The target is the TATA-box-binding protein from Saprolegnia.

Target sequence: MAESTEPAAPKRKYKAKVTPLASDENMTLARKRSKEKAIERAKARAEAKAKRELPPEERPMTIANIVGSFHLGVKIDLKELVLKARNVAYNPRRFSGASMRLQDPKATGVFFCSGKVVMLGLTSEEAFRTTADRLLSIVQKIGYEDAAIHYLMIHNVTASGCVGYRIRLEGLHNEHYQFSTYEPELFHGLYYRMMEPRVCFIIFVTGTVTACGAESWEDVLEGFEKLLPALEQFRLRQLPN

Starting binder: MNKKLKYLYKLLAEDVWKEKLGDKPFDEEIFEKTLDVAEESEGVDKTGSPEFIGSFIELFKYVIEQ

Here is the predicted structure of the unmutated complex.
């Protein structure tokens, strides 16, 4: 059992924090103390919320996309899903998943025959749970009454921000060549792969920064703060006329 | 999708590929099919946005784990 708990059990995964897998790379006691982690997350969320309400030139990052998943606990017939649900696209010759578009909040649910559902396009954690419940309700109405939400999990957070100054990307790349790719003839942004925390940043001459691939909002904020000194070191002193 | 954006998405895809599959040769067809599906799911007008980046990354992870 990959999640170390009862497989088919409805909603137990959603309520319980589940260790993904025991491993030496992640010190289990430090990473699995749920009370300490929950307190740190609550503090980080409050700080992130407060920073969002600052004027634009003082805000560090804004969440652009949250992606996550859950399992229904039952297999899904994707051809049946296309026939019985609205706004579903499925072409198995091109892709194994069926996509369903939702509004208010806007989101896309990608269903796989195994019962895995990937949720895309979310901009808040509140919308994440709400969308999972809507997708479950739709599937249950189609005839999958035993379906439930298992292993509800956020996988990555994408955010964007601006430091308010222009950046010498070639200099930044030369100083940080081990972590970055910059080929302006192919793409005008610098791709920066930060290893701790694991976050990828896409950095533009204008000072715009996109964070992607992060497992949490806290990692985005920590990574951006670690990146700032390097950006400031290569700051252009004046904007062009 | 223009060539500059496709280059960015390929950098992202190669990182995911190496993490999940190590030194196996990168499969361009899987990459291109997944990118097309992400466009269909999110809309062509979203392909230069941060929202699209996250969606593509996660779809690609799922596809190559199959």
């Amino acid at each position: 059992m990959a999640e170390s708990t009862e497989p088919a059990a409805p909603k137990r995964k959603y309520k319980a924090k589940v260790t993904p897998l025991a491993s030496d790379e992640n010190m289990t006691l430090a990473r699995k103390r749920s009370k300490e982690k929950a307190i740190e997350r609550a503090k980080a969320r409050a700080e992130a919320k407060a920073k969002r309400e600052l004027p634009p030139e003082e805000r560090p990052m804004t969440i652009a996309n949250i992606v996550g998943s859950f399992h229904l606990g039952v297999k899904i017939d994707l051809k049946e899903l296309v026939l019985k649900a609205r706004n579903v696209a499925y072409n198995p010759r091109r892709f194994s998943g069926a996509s369903m578009r939702l509004q208010d909040p806007k989101a896309t649910g990608v269903f796989f025959c195994s019962g895995k559902v990937v949720m895309l396009g979310l901009t808040s954690e509140e919308a994440f749970r709400t969308t999972a419940d809507r997708l479950l309700s739709i599937v249950q109405k189609i005839g999958y009454e035993d379906a439930a939400i298992h292993y509800l999990m956020i996988h990555n957070v994408t955010a964007s921000g601006c430091v308010g100054y222009r950046i010498r990307l070639e200099g930044l790349h030369n100083e940080h060549y081990q972590f970055s790719t910059y080929e302006p003839e192919l793409f005008h942004g610098l791709y920066y792969r930060m290893m701790e925390p694991r976050v990828c940043f896409i950095i533009f001459v204008t000072g715009t920064v996109t964070a992607c691939g992060a497992e949490s909002w806290e990692d985005v904020l920590e990574g951006f703060e670690k990146l700032l000194p390097a950006l400031e070191q290569f700051r252009l002193r004046q904007l062009p006329n | 999708m223009n060539k500059k954006l496709k280059y960015l998405y390929k950098l992202l895809a190669e990182d995911v590929w190496k993490e999940k599959l190590g030194d196996k040769p990168f499969d361009e067809e899987i990459f291109e099919k997944t990118l097309d599906v992400a466009e269909e799911s999110e809309g062509v007008d979203k392909t230069g946005s941060p929202e699209f980046i996250g969606s593509f990354i996660e779809l690609f992870k799922y596809v190559i784990e199959q």

Nothing here has been measured: every structure and outcome comes from computational prediction.

## Step 1: L8I

The L8I variant's engagement with the target likely fades. Binder L8, in the first helix, rests against the target's F187 and I202, while the variant has no reliable placement. Isoleucine is just as hydrophobic but branches closer to the backbone, so shape may matter here as well as greasiness. The starting design remains the parent sequence, the one each new change is applied to.

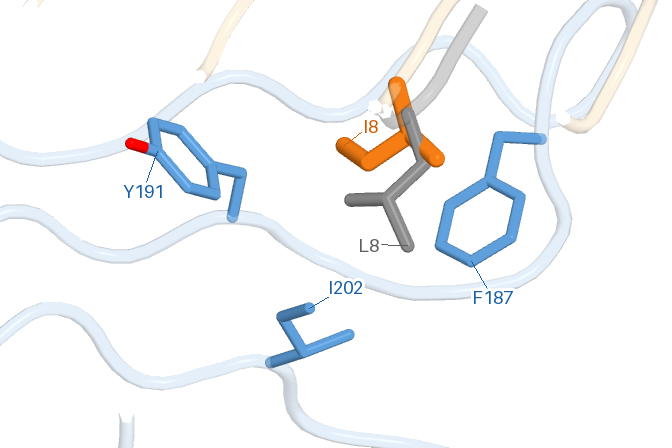
L8I near target F187, Y191 and I202, with the old side chain in gray, the new one in orange and target residues in blue. Dashes in these pictures mark polar contacts in a single prediction; some don't hold up in repeat predictions, and the text doesn't count them.

## Step 2: D15M and E58V

The D15M/E58V variant binds the target worse, probably. Binder D15 hydrogen-bonds to target Y191 and forms a salt bridge with R193, while E58, in the fourth helix, lies against target V67 and H155. The variant cannot be docked with confidence. Methionine has no charge to offer the arginine, and valine has less reach than glutamate, but either change could be responsible. Neither is kept.

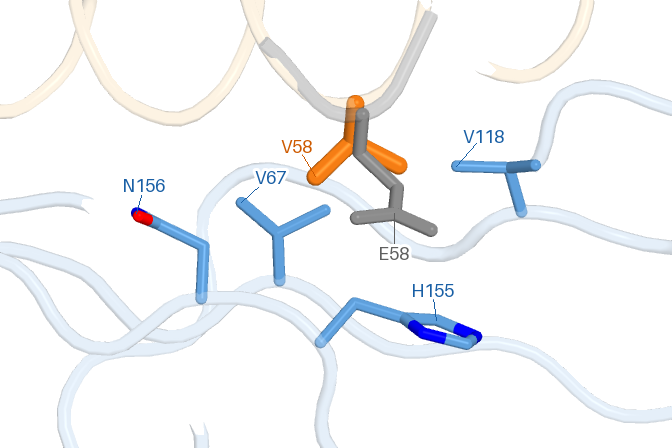
E58V with target V67, V118, H155 and N156.

## Step 3: Y7M

The modeling suggests that Y7M, versus the parent sequence, loosens binding. Binder Y7 leans on L186 and F187 in a target loop. No dependable complex emerges with methionine, so I can only infer that a flexible chain covers this patch less well than a flat ring. Y7 stays.

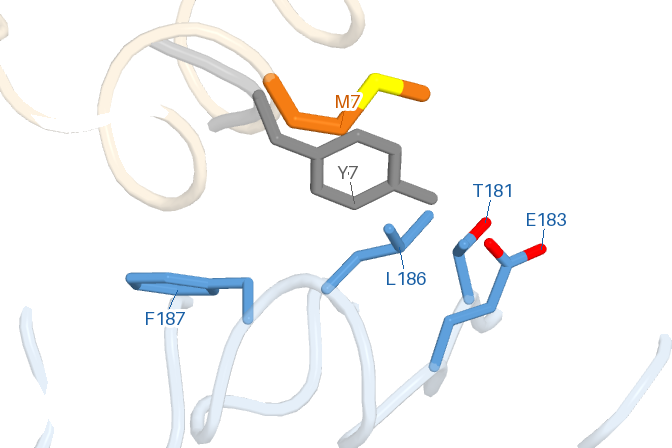
Y7M beside target T181, E183, L186 and F187.

## Step 4: L12R

Applied to the parent sequence, L12R strongly favors predicted binding. The leucine in the binder's first helix touches target Y191, whereas arginine reaches C200. Elsewhere, binder L8 picks up Y191, S41 hydrogen-bonds to target S99 and E42 meets target L120, although P50 leaves target A64.

Arginine gains no salt bridge here. Its long stem can make nonpolar contact while the charged tip stays wet, and the distant gains suggest that the whole binder settles a little differently. This variant becomes the parent sequence.

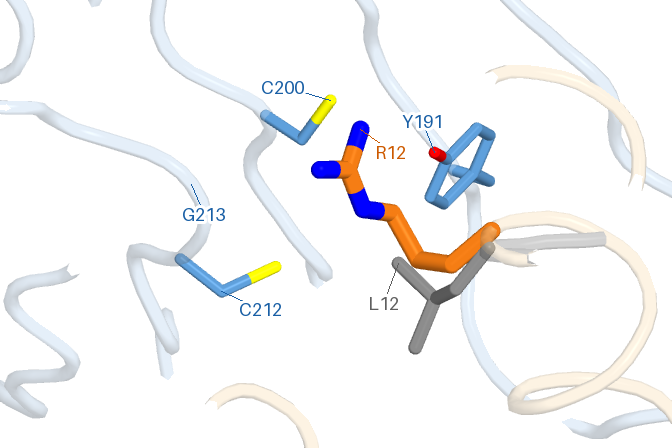
L12R among target Y191, C200, C212 and G213.

## Step 5: R12V

What R12V does, basically, is reduce predicted binding. Valine gives up target C200 and touches Y191, as leucine did. The accompanying gains at binder L8, S41 and E42 vanish, while P50 returns to target A64 and E51 meets target N65. Both shorter hydrophobic residues trail arginine, which points to reach as a useful property here. R12 stays.

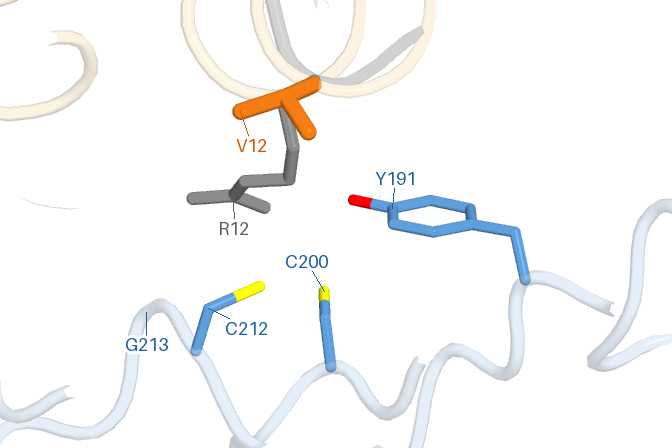
R12V with target Y191, C200, C212 and G213.

## Step 6: E19D

With E19D, predicted binding suffers. Binder E19, in the first helix, makes a salt bridge with target R198, but aspartate only grazes that arginine. Binder E58 also loses a packing contact with target N156. The charge is unchanged, so the likely problem is that aspartate is one carbon too short. The change is dropped.

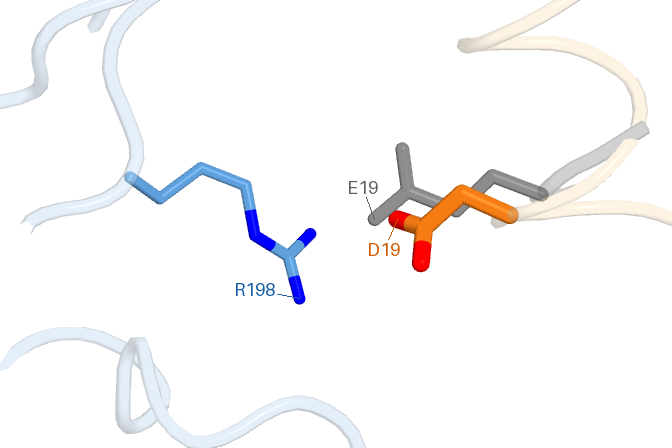
E19D and target R198.

## Step 7: K46Q and G54N

The K46Q/G54N variant's engagement with the target likely fades sharply. Binder K46, in the third helix, has no lasting target contact, while G54, in the fourth, skims the target's N65, V67, N156 and T158. The variant yields no trustworthy pose. I suspect that asparagine crowds a spot where glycine lets the helix lie close, though K46Q cannot be ruled out. Both are discarded.

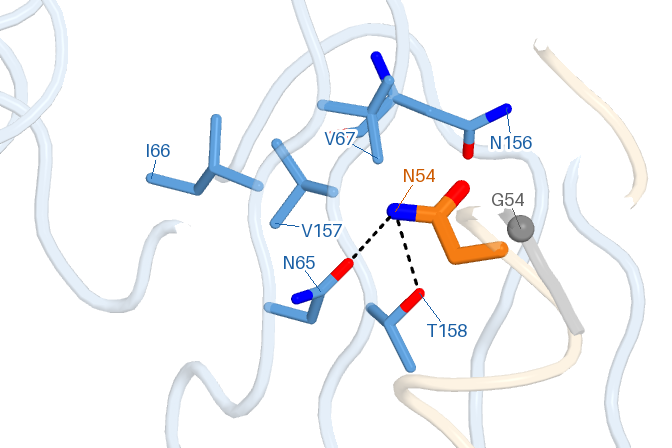
G54N near target N65, V67, N156 and T158.

## Step 8: K4L

The K4L variant binds the target much worse, probably. Binder K4, near the start of the first helix, only brushes target E185, L186 and F187. Leucine makes firmer contact with L186, so the local packing does not explain the loss. Removing a positive charge near E185 might matter, although no salt bridge is seen there. K4 is retained.

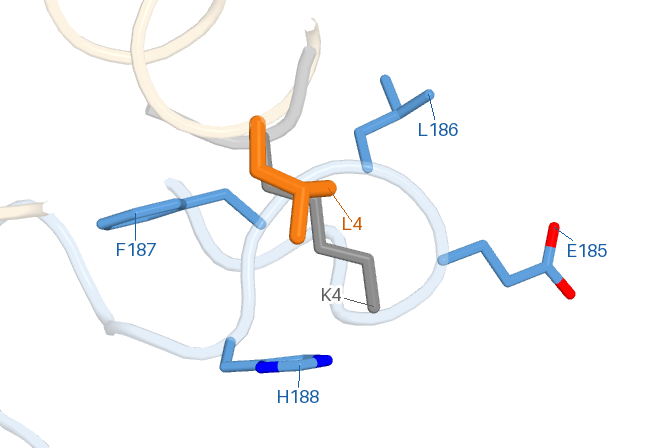
K4L beside target E185, L186, F187 and H188.

## Step 9: S55T

The modeled complex suggests that S55T greatly loosens binding relative to the parent sequence. Binder S55, in the fourth helix, hydrogen-bonds to target N65 and touches L120. Threonine keeps only the L120 contact. The hydrogen bonds from binder S41 to target S99 and from binder E58 to target N156 also go, as does E42's contact with L120, while binder P50 and E51 gain target A64 and N65.

Threonine still has a hydroxyl, but its extra methyl may misdirect that group or nudge the helix in a tight space. Serine stays.

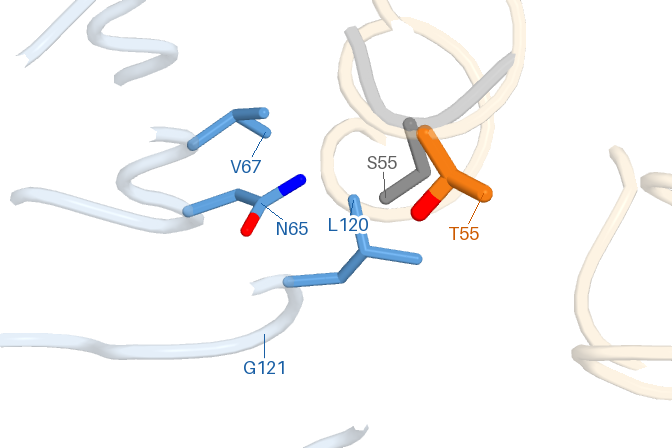
S55T among target N65, V67, L120 and G121.

## Step 10: G43D

Applied to the parent sequence, G43D is predicted to be roughly binding-neutral. G43 sits in a binder loop and makes only glancing contact with target R101. Aspartate might seem a natural partner for that arginine, but it finds no stable contact, which may be why so little happens. The change is not carried forward.

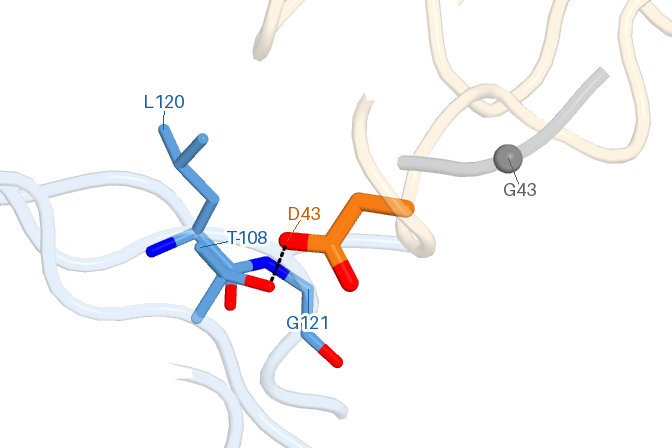
G43D near target T108, L120 and G121, with the old binder laid onto the new pose.

## Step 11: K4A and L5A

What K4A and L5A do together is reduce predicted binding. Alanine at binder position 4 still brushes target L186 and F187 but no longer E185, and position 5 has no persistent target contact either way. Farther off, binder E58 loses its hydrogen bond to target N156. Lysine's charge could matter, or L5 could support the binder's own fold, and the paired changes cannot separate these ideas. The parent sequence stands.

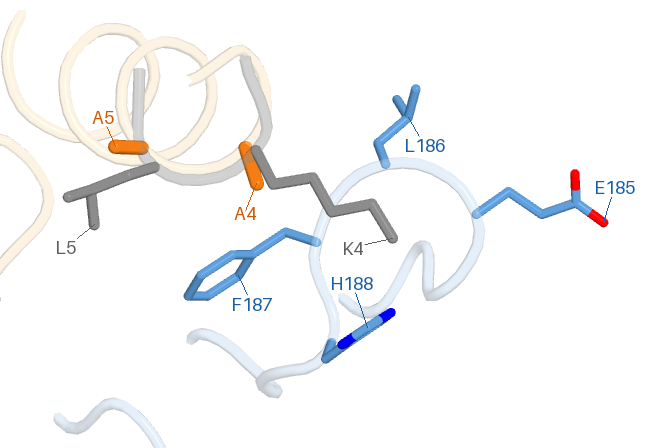
K4A and L5A with target E185, L186, F187 and H188.

## Step 12: K4F and L59E

As for K4F with L59E, predicted binding suffers badly. Binder K4 lies at the edge of the target's E185–F187 loop, and L59, in the fourth helix, sits against target V110. The variant has no convincing docked structure. Glutamate would put a charge against a nonpolar surface, but leucine alone at position 4 is already costly, so phenylalanine is suspect too. Neither change survives.

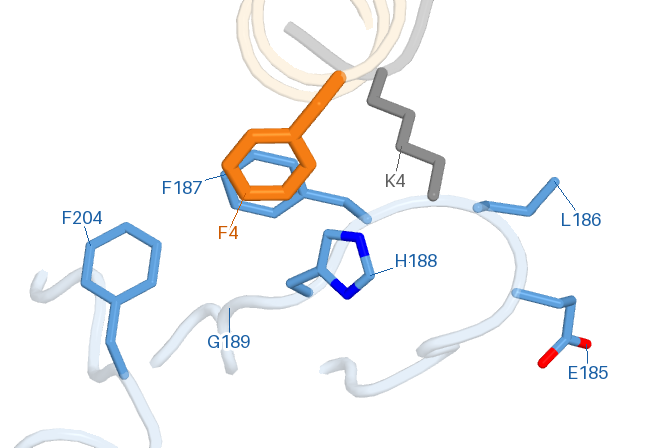
K4F near target E185, L186, F187 and F204, with the variant laid onto the earlier design's pose.

## Step 13: P50V

The P50V variant's engagement with the target likely intensifies. Binder P50, early in the fourth helix, hardly reaches target I202 and T210, whereas valine settles onto T210. Binder K4 also gains contact with target L186, while E58 loses some packing with target N156. Valine's branched side chain plausibly fills the space over T210 better than proline's ring. This is the new parent sequence.

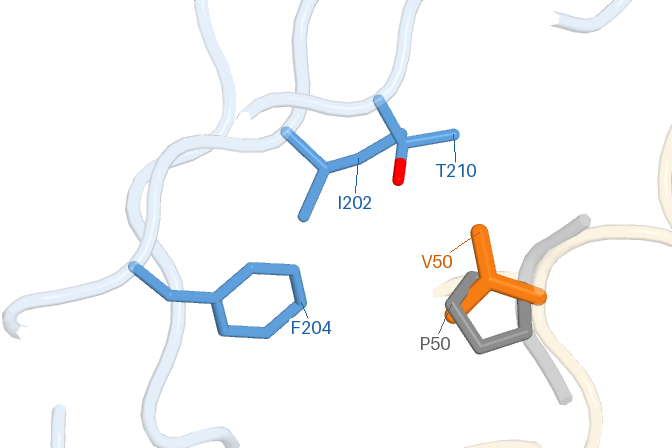
P50V with target I202, F204 and T210.

## Step 14: D15V and E58W

The D15V/E58W variant binds the target far worse, probably. Valine at binder position 15 loses the hydrogen bond to target Y191 and the salt bridge to R193, with nothing steady in their place. Tryptophan at 58 keeps target V67 and H155 and adds F112 and V118, while binder S41 loses its bond to target S99.

The broader hydrophobic contact evidently does not rescue this pair. Losing D15's polar interactions is an appealing explanation, but as in step 2, positions 15 and 58 change together. Both changes are set aside.

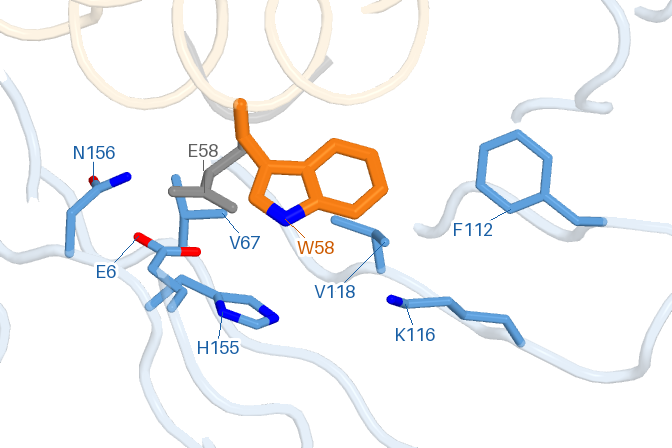
E58W among target V67, F112, V118, H155 and N156.

## Step 15: E42Q and Y62L

The modeled complex suggests that E42Q with Y62L tightens binding compared with the parent sequence. At position 42 in the binder's second helix, glutamine keeps the contact with target L120 and adds a hydrogen bond to T108. In the fourth helix, Y62 touches target F112, and leucine touches both F112 and F95. Binder K33 and V37 now meet target R94, with K33 hydrogen-bonding to its backbone, although the bond from binder S41 to target S99 is lost.

A neutral amide may be more comfortable than a charge beside L120, and leucine may fit better against the two rings. The credit cannot be divided, and both changes are kept.

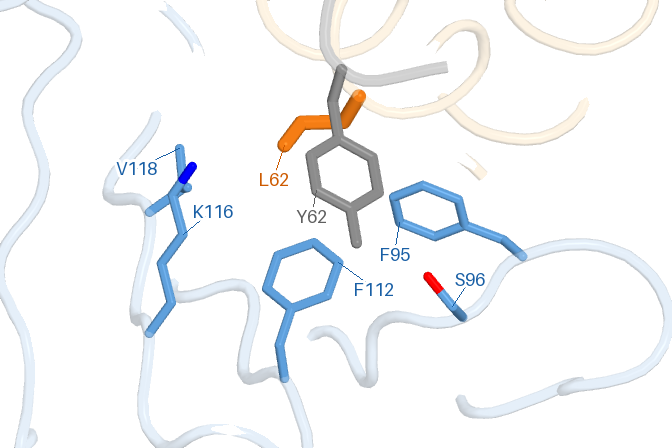
Y62L with target F95, S96, F112, K116 and V118.

## What the predictions favor

The best design overall carries L12R, E42Q, P50V and Y62L. It has a confidently modeled interface and is predicted to bind far better than the starting binder.

Final binder: MNKKLKYLYKLRAEDVWKEKLGDKPFDEEIFEKTLDVAEESQGVDKTGSVEFIGSFIELFKLVIEQ

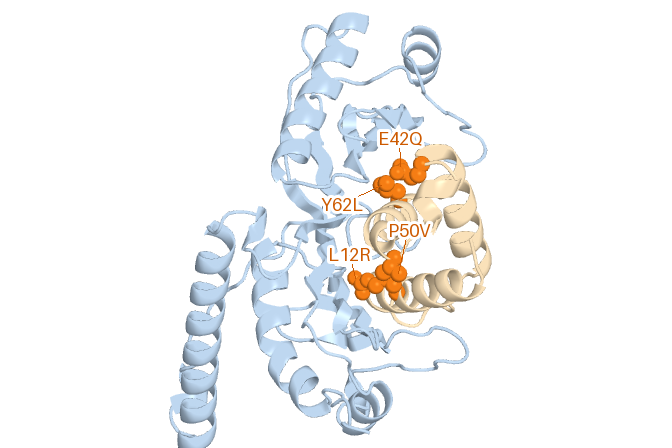
The whole final complex, with the target in pale blue, the binder in pale orange and side chains that differ from the start as orange spheres.

On the binder's first helix, the predictions favor a ring at 7 and leucine at 8 against the target's L186, F187 and I202, plus a long arginine at 12 reaching C200. Lysine is preferred at 4. Acidic residues suit the target's arginines: D15 pairs with R193, E40 with R94, and position 19 does better with glutamate than with aspartate.

The fourth helix does well with valine at 50 over target T210, and with aliphatic residues at 59, 62 and 63 around target F95, F112 and L120. It seems to need little bulk at 54 and 55, where glycine and serine lie close to target N156 and N65. Hydrogen bonds from binder Q42 to target T108 and from binder E58 to target N156 round out the modeled interface, though neither position is tested alone.

The predictions argue against extra branching at binder positions 8 and 55, shorter side chains at 12 and 19, and hydrophobic replacements at 4 or at 15 and 58 together. Added nonpolar contact alone is no guarantee of better predicted binding to this target.